The target was a chorismate mutase from Lachnospiraceae, with this sequence: MNELENLRCRIDAIDKELIAVFEKRMATVHDIAKYKIANNLPILNQGREEAIISKVSESIKNKEYTDSAIDFIKDIMKISKKYQEKLILEQK

The starting design was a 79-residue minibinder: GEEESEEEAAQKARIRRLLERAERMLRRRMRREGEGEEGEELRKIARRLRFMMSFFYNDPDIDKDLLERRLRIILRELA

Modelled complex:
């Protein structure tokens, strides 16, 4: 097995951990949507999104990754928002 | 650039008109039936419509096909 194949195996293992955490995040997103539906609360919170981005920027240890981490969390929030919108639009 | 297609503009105009119609029909029925047995179901519809309006006006990336389909269902429920 060459060095590239070994590195790909390491990424595959890391991706499993990443997906497990993503599932936990989406489960919480689902519960947040249910709470907002039950309490007639708006879905969109621009201030909350800005706070999350700021927190990611502050907490990342290797600052070389800051821009990538911001892109990452922005995409995660976009995915979460679309999921919540679908849940709400499909409710009875 | 970020130019809106004619199809997209037409769909947005349709959704806006459907939202306005649903709001008028709901308001009329709430005045007549808001405190009776039908009032609970009308309040559920009101919550759904409020979310749809918020999505339409505040999220330019909302799935407009899904929004339009669900909105037509609401209009049938209010008819």
């Amino acid at each position: 097995m060459n060095e590239l194949e070994n590195l790909r195996c390491r990424i595959d293992a890391i991706d499993k951990e990443l997906i497990a955490v993503f599932e936990k995040r989406m489960a919480t997103v689902h519960d947040i949507a249910k709470y907002k539906i039950a309490n007639n609360l708006p879905i969109l919170n621009q201030g909350r999104e800005e706070a999350i981005i700021s927190k990611v920027s502050e907490s990342i240890k290797n600052k070389e990754y800051t821009d990538s981490a911001i892109d990452f969390i922005k995409d995660i929030m976009k995915i979460s928002k679309k999921y919540q919108e679908k849940l709400i639009l499909e409710q009875k | 650039g970020e130019e809106e297609s004619e199809e997209e503009a037409a769909q947005k105009a349709r959704i806006r008109r459907l939202l306005e119609r649903a709001e008028r029909m709901l308001r009329r029925r709430m005045r007549r039936e808001g405190e009776g047995e039908e009032g609970e179901e009308l309040r559920k519809i009101a919550r759904r419509l409020r979310f749809m309006m918020s999505f339409f006006y505040n999220d330019p990336d909302i799935d407009k096909d899904l929004l339009e389909r669900r909105l037509r269902i609401i209009l049938r429920e209010l008819a």

The site on the target comprised Lys36 and Ile37 at the end of one helix, the following loop from Asn40 to Leu44, and a helical stretch running from Lys78 toward the C-terminus. From the binder's second helix, Phe51, Met52 and Phe55 covered a hydrophobic patch formed by target Ile37, Ile43, Ile88 and Leu89. The binder's next loop lay near target Glu85, and its third helix brought Leu66 and Arg70 against Leu89. All structures and binding effects described here were computed rather than measured.

The first step introduced F51Y and S54E, and the prediction was tighter binding. Tyr51 kept the phenylalanine's packing on target Ile37 and Ile88, reached Ile43, and added a hydrogen bond to the backbone of Leu41. Ser54 had made no lasting contact, whereas Glu54 lay along target Pro42, Ile43 and Leu44 and hydrogen-bonded to the backbone of the latter two. A loop leaves backbone groups free for such partners, which probably outweighed the loss of a salt bridge between binder Asp59 and target Lys81. The double variant became the parent sequence.

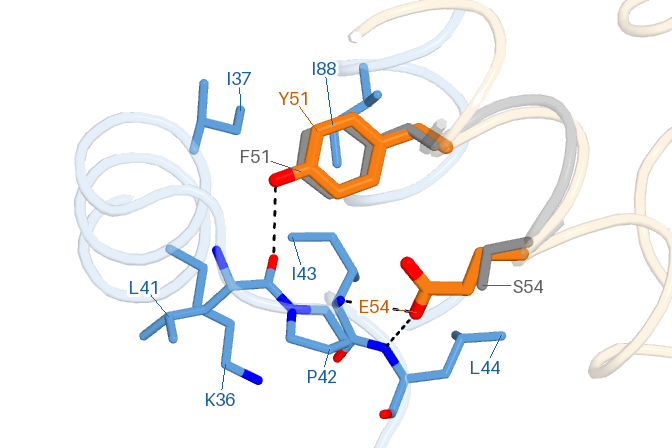
F51Y and S54E beside target Ile37, Leu41 to Leu44 and Ile88, with old side chains gray, new ones orange and target residues blue. The close-ups each come from a single predicted structure, whose polar contacts are dashed; the description keeps to bonds found in a majority of the models.

With E2G, E41R and M53F, modelled binding deteriorated sharply, and the variant was dropped. None of these binder positions held a steady contact before or after, although binder Phe55 lost the packing on target Leu44 that it had just acquired. The contacts offered little explanation for so large a change.

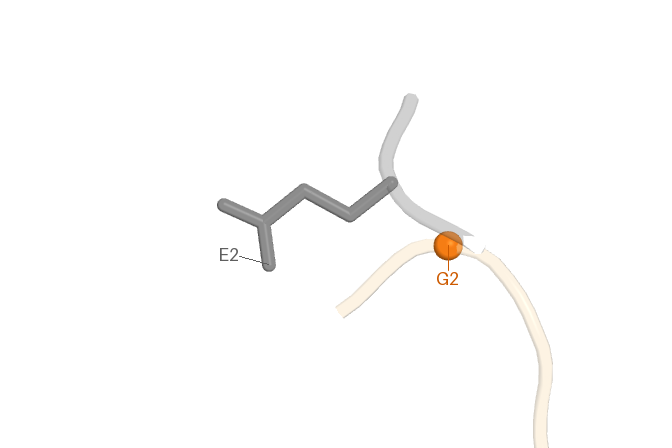
E2G, with no target residue near enough to be drawn.

Following E54V and D61S, predicted binding was greatly reduced, and no reliable complex emerged. Binder Asp61 had only grazed target Lys78, while Glu54 had gripped the loop. Valine cannot hydrogen-bond through its side chain, making that substitution the likelier cause. The parent sequence stayed as it was.

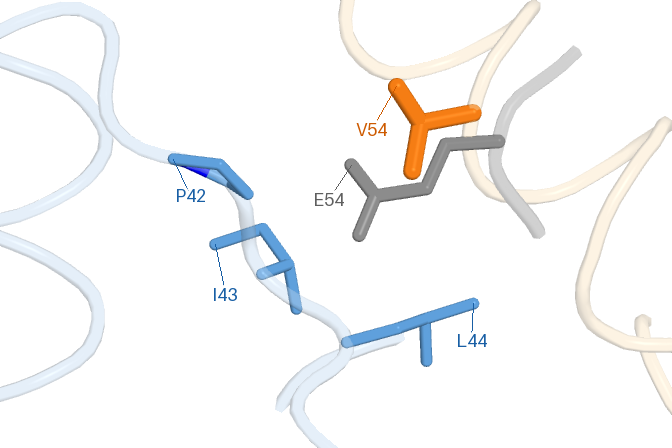
E54V next to target Pro42, Ile43 and Leu44.

Introducing E41R, R48K and N58Q raised predicted binding, and all three were carried forward. Binder Arg48 had rested on target Lys92, whereas Lys48 hydrogen-bonded to the backbone of Gln91, a bond that binder Arg70 gave up along with its packing on Glu90. Arg41 stayed out of contact, and Gln58 brushed target Leu44 as the asparagine had. The lysine made the most visible difference but was not tested alone.

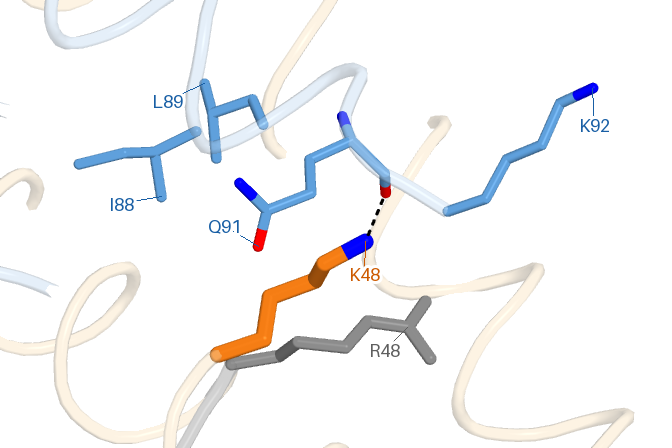
R48K among target Ile88, Leu89, Gln91 and Lys92.

R50Q, L66M and L67Y gave much weaker computed binding and were discarded. Binder Arg50 had hydrogen-bonded to target Asn40, which the shorter glutamine scarcely reached. Met66 kept target Leu89 but lost Lys86, and Tyr67 pressed on Glu85 and Leu89 where leucine had hardly made contact. Meanwhile binder Glu54 came off Ile43 and Phe55 off Leu89, suggesting that new contact at the edge had come at the center's expense.

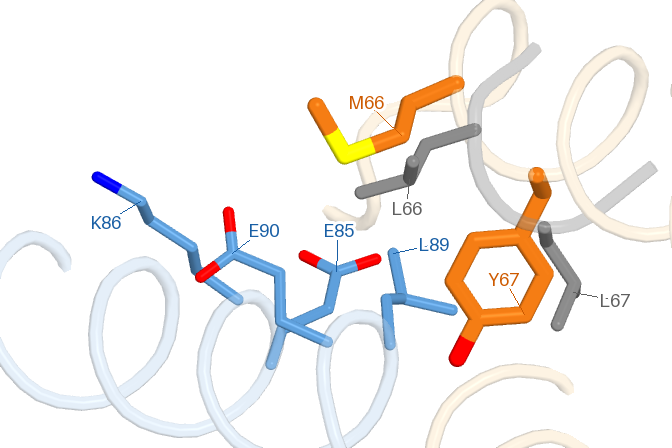
L66M and L67Y facing target Glu85, Lys86, Leu89 and Glu90.

For Y57E with R70S, predicted binding held roughly steady, so the parent sequence was retained. Binder position 57 had no stable contact in either form. Ser70 preserved the arginine's hydrogen bond to the backbone of target Leu89 but not its packing, while binder Lys48 gained both kinds of contact with that leucine. The exchange seemed about even.

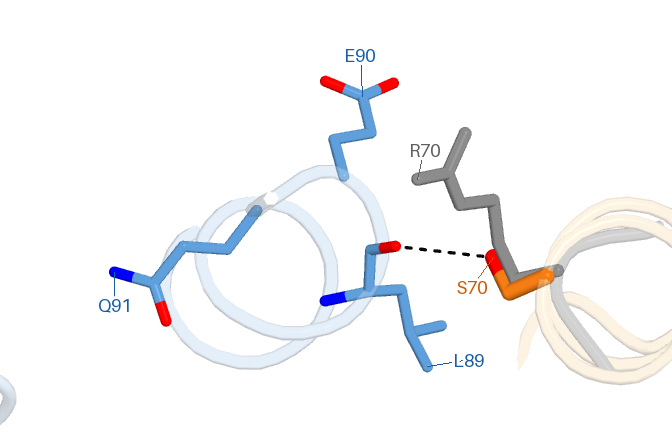
R70S near target Leu89, Glu90 and Gln91.

After R50T, Q58L, I62A and L67F, modelled binding was far poorer, and none was kept. Thr50 lost the bond to target Asn40, and Leu58 remained marginal at Leu44. Ala62 all but gave up the isoleucine's packing on target Glu85, against which Phe67 now lay. Despite new contacts from binder Asp61 and Asp63, Glu54 again slipped off target Ile43 and Phe55 off Leu89, as they had with the previous aromatic residue at position 67.

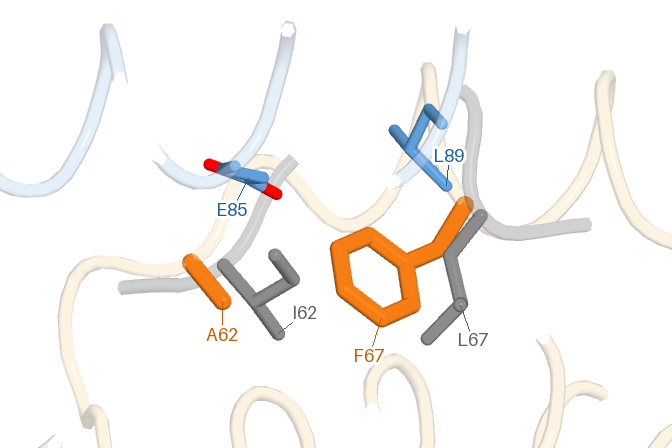
I62A and L67F with target Glu85 and Leu89.

Combining R47K, E54L, D59L and I62F lowered predicted binding steeply, left the binder's placement uncertain, and was not pursued. Binder Arg47 had been only loosely in touch with target Ile37 and Asn40, and Ile62 had packed on Glu85. Removing Asp59 from beside that glutamate might have eased a repulsion, but Leu54 could not supply the hydrogen bonds to the target loop, a plausible reason for the decline.

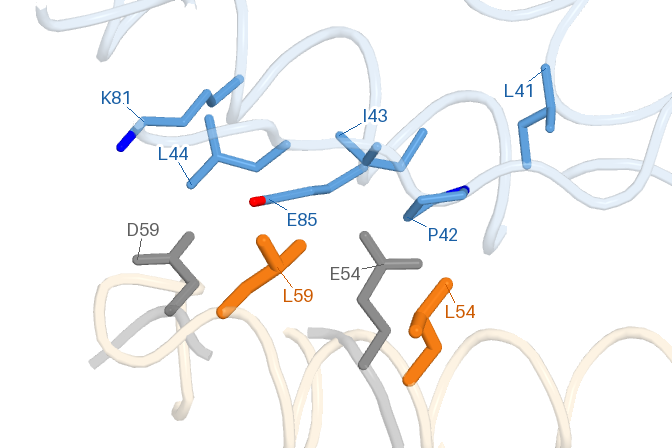
E54L and D59L with target Leu41 to Leu44, Lys81 and Glu85.

The calculation for M52E and L67E gave far weaker binding with no dependable binding mode, and the pair was set aside. Binder Met52 had packed on target Leu89, and Leu67 had skimmed it. Putting carboxylates beside that leucine, and near the acidic Glu85, probably carried a cost in both desolvation and repulsion.

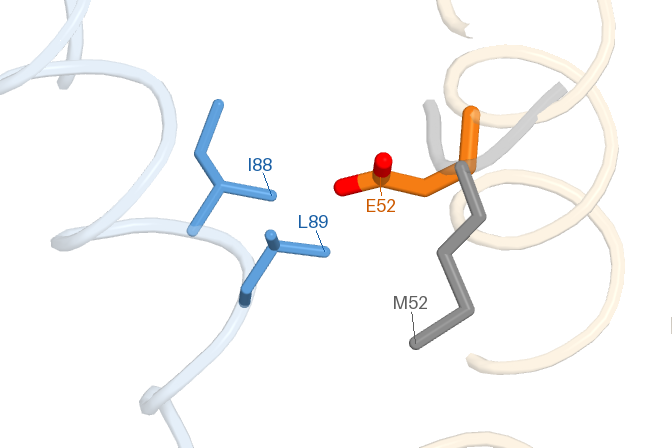
M52E laid onto the parent sequence's pose, beside target Ile88 and Leu89.

With A9K, E23K, R47K and R70S, predicted binding improved, giving a new parent sequence. Lys9 and Lys23, in the binder's first helix, stayed clear of the target like the residues they replaced. Lys47 turned a glancing contact into a hydrogen bond to the backbone of target Ile37, near a helix end where carbonyls suit a positive donor. Ser70 again kept the backbone bond to Leu89 while Lys48 took over the packing. Since R70S had been about neutral alongside Y57E, Lys47 was an attractive explanation, though the distant lysines could have contributed.

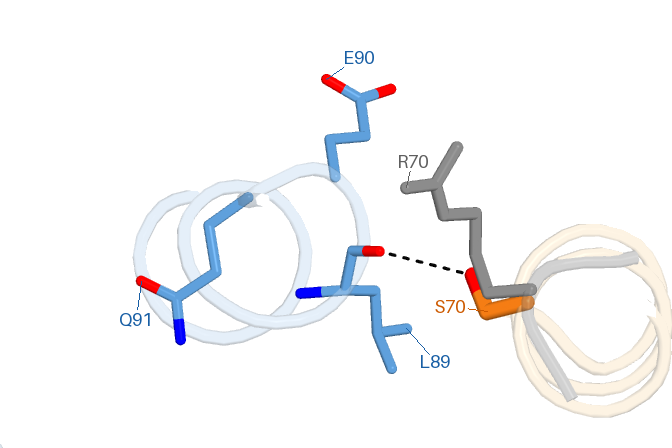
R70S alongside target Leu89, Glu90 and Gln91.

Following R50Y, E54L, I62M and L66K, computed binding was markedly reduced, and the set was rejected. Tyr50 lost the hydrogen bond to target Asn40, and Leu54 retained only Pro42 of the glutamate's partners. Met62 extended its packing to Leu89, and Lys66 traded contact with Lys86 for a salt bridge to Glu90. Those gains apparently could not offset a loosened target loop and the loss of the Phe55 and Ser70 contacts with target Leu89.

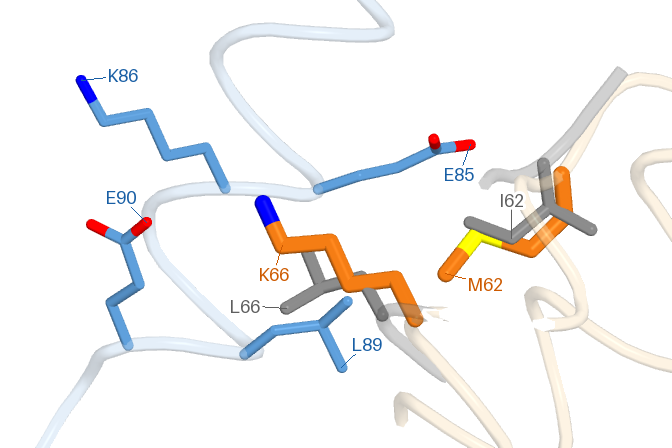
L66K and I62M against target Glu85, Lys86, Leu89 and Glu90.

Y51D, Q58V and L67W also cut predicted binding heavily and went no further. Binder Tyr51 had by now bonded to the backbones of target Lys36 and Leu41 while packing on Ile37, Pro42, Ile43 and Ile88. Asp51 kept only Ile88 and bonded to Gln91 instead, and binder Glu54 lost its backbone hydrogen bonds too. Val58 gained packing on target Leu44 and Gln46, and Trp67 engaged Glu85 and Leu89, but a small charged residue seemed a poor substitute for the ring in that hydrophobic patch.

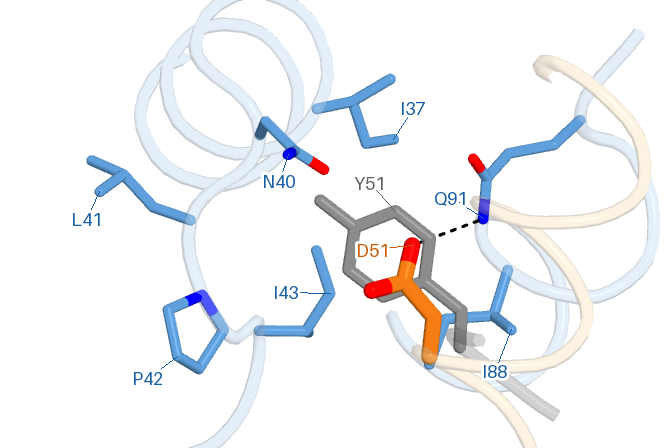
Y51D amid target Ile37, Asn40 to Ile43, Ile88 and Gln91.

I62A and L67F, now tried by themselves, gave much weaker modelled binding and were not adopted. Once more Ala62 withdrew from target Glu85 and Phe67 settled on it. Binder Phe55 gained target Lys81, but both it and Lys48 left Leu89, and Leu66 left Lys86. The pair was thus enough for a large loss, perhaps by shifting the binder along the target helix, although their separate effects remained unknown.

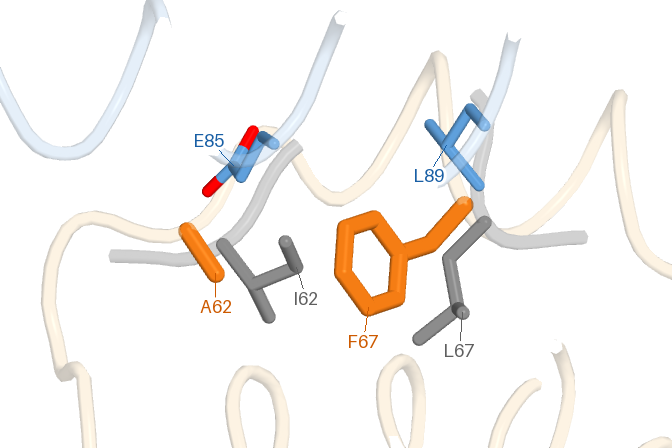
I62A and L67F beside target Glu85 and Leu89.

Under K47W, F55L, D59N and I62W, predicted binding fell a long way, leaving the parent sequence in place. Trp47 exchanged the lysine's bond to target Ile37 for broad packing and a backbone bond to Leu41. Asn59 replaced a like-charge encounter with a hydrogen bond to Glu85, which Trp62 scarcely contacted. Leu55, however, kept only Glu85, where phenylalanine had also spanned Ile43, Leu44, Ile88 and Leu89. That lost bridge probably mattered, as might the backbone bonds shed by binder Lys48 and Tyr51.

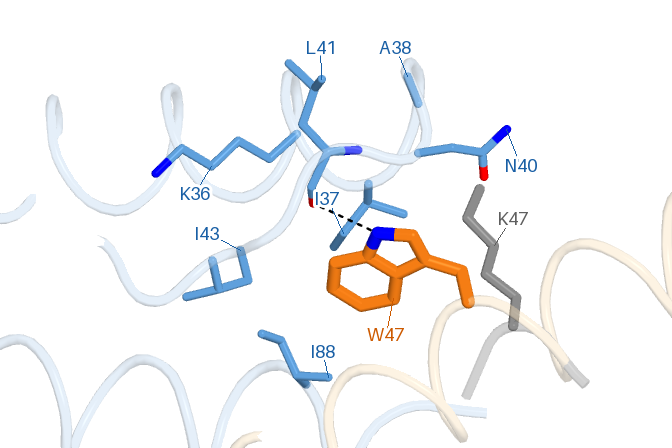
K47W with target Lys36 to Ala38, Asn40, Leu41, Ile43 and Ile88.

Following K47I, K48Q, Y51V and M52I, computed binding was greatly diminished, and the variant was abandoned. Ile52 still packed on target Leu89, but Ile47 merely leaned on Asn40, Gln48 hardly reached Gln91, and Val51 only grazed the isoleucines that tyrosine had covered. Positions 47, 48 and 51 all lost their hydrogen bonds to the target backbone, and a new one from binder Arg50 to Leu41 was apparently too little compensation.

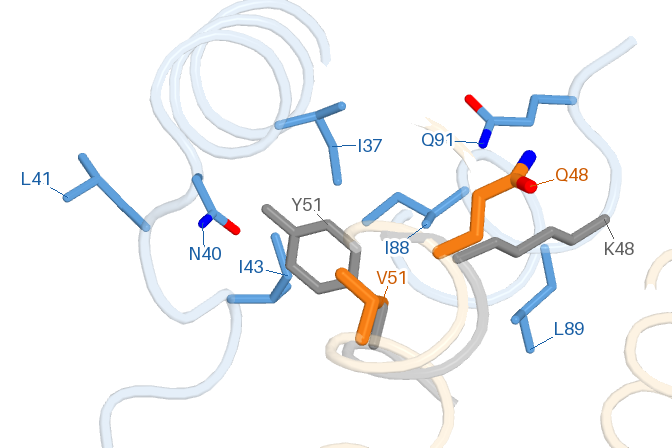
Y51V and K48Q near target Ile37, Leu41, Ile43, Ile88, Leu89 and Gln91.

Introducing K48W, E54I and L66M substantially lowered predicted binding, so these were not kept either. Trp48 spread over target Ile88, Leu89, Gln91 and Lys92, swapping the lysine's backbone bonds for one to Ile88, and Met66 added packing on Glu90. Ile54, by contrast, lost all steady contact, and binder Phe55 parted from Leu44. Extra surface on the target helix seemingly did not repay releasing the loop.

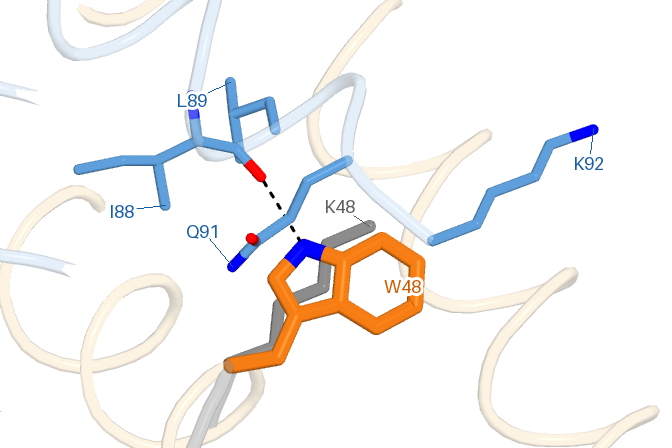
K48W against target Ile88, Leu89, Gln91 and Lys92.

Y51S, E54D, D61E and L67H gave far weaker predicted binding and no trustworthy arrangement of the complex. Serine kept a hydroxyl without the tyrosine's ring, and aspartate kept the glutamate's charge without its length, so reach may have mattered as much as functional group. The changes at binder Asp61, which had bonded through backbone to target Lys82, and at the peripheral Leu67 could also have contributed. The parent sequence stood.

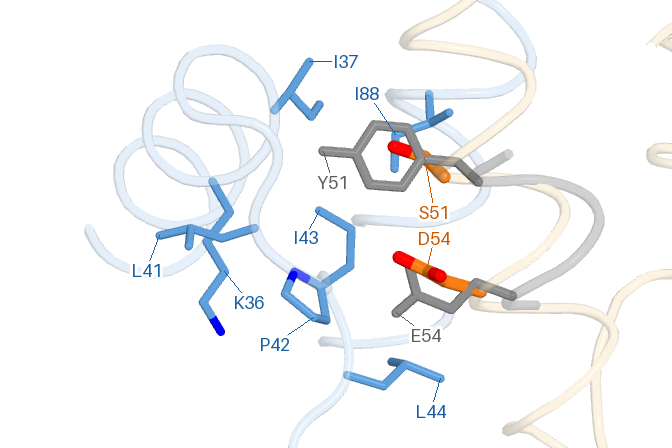
Y51S and E54D with target Lys36, Ile37, Leu41 to Leu44 and Ile88.

The best design came from the tenth step and carried A9K, E23K, E41R, R47K, R48K, F51Y, S54E, N58Q and R70S. It was predicted to bind far better than the start, with a confidently modelled interface, and had this sequence: GEEESEEEKAQKARIRRLLERAKRMLRRRMRREGEGEEGERLRKIAKKLRYMMEFFYQDPDIDKDLLERSLRIILRELA

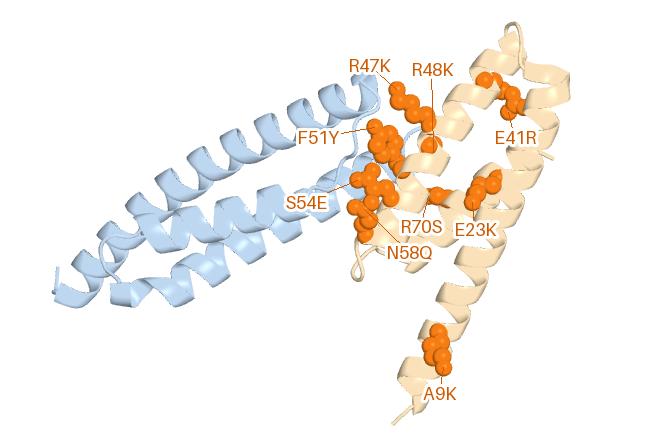
The final complex, with the target pale blue, the binder pale orange and side chains differing from the start as orange spheres.

The predictions favored a binder that covered the target's hydrophobic patch while hydrogen-bonding to the backbone around it, although substitutions always came in groups and individual roles remained inferences. At the center, they favored tyrosine at binder position 51 for both ring and hydroxyl, glutamate at 54 to reach the backbone of Ile43 and Leu44, and phenylalanine at 55 to span loop and helix. Around these, the preferred arrangement had lysines at 47 and 48 for backbone bonds, Arg50 for target Asn40, and hydrophobic Met52, Ile62 and Leu66 along the target helix, with serine sufficient at 70. The changes to avoid, judging by the variants that contained them, were smaller residues at 51 or 55, aliphatic or shortened side chains at 54, acids beside target Leu89, and aromatic rings at 67. Added contact at the rim never rescued predicted binding when the central contacts loosened.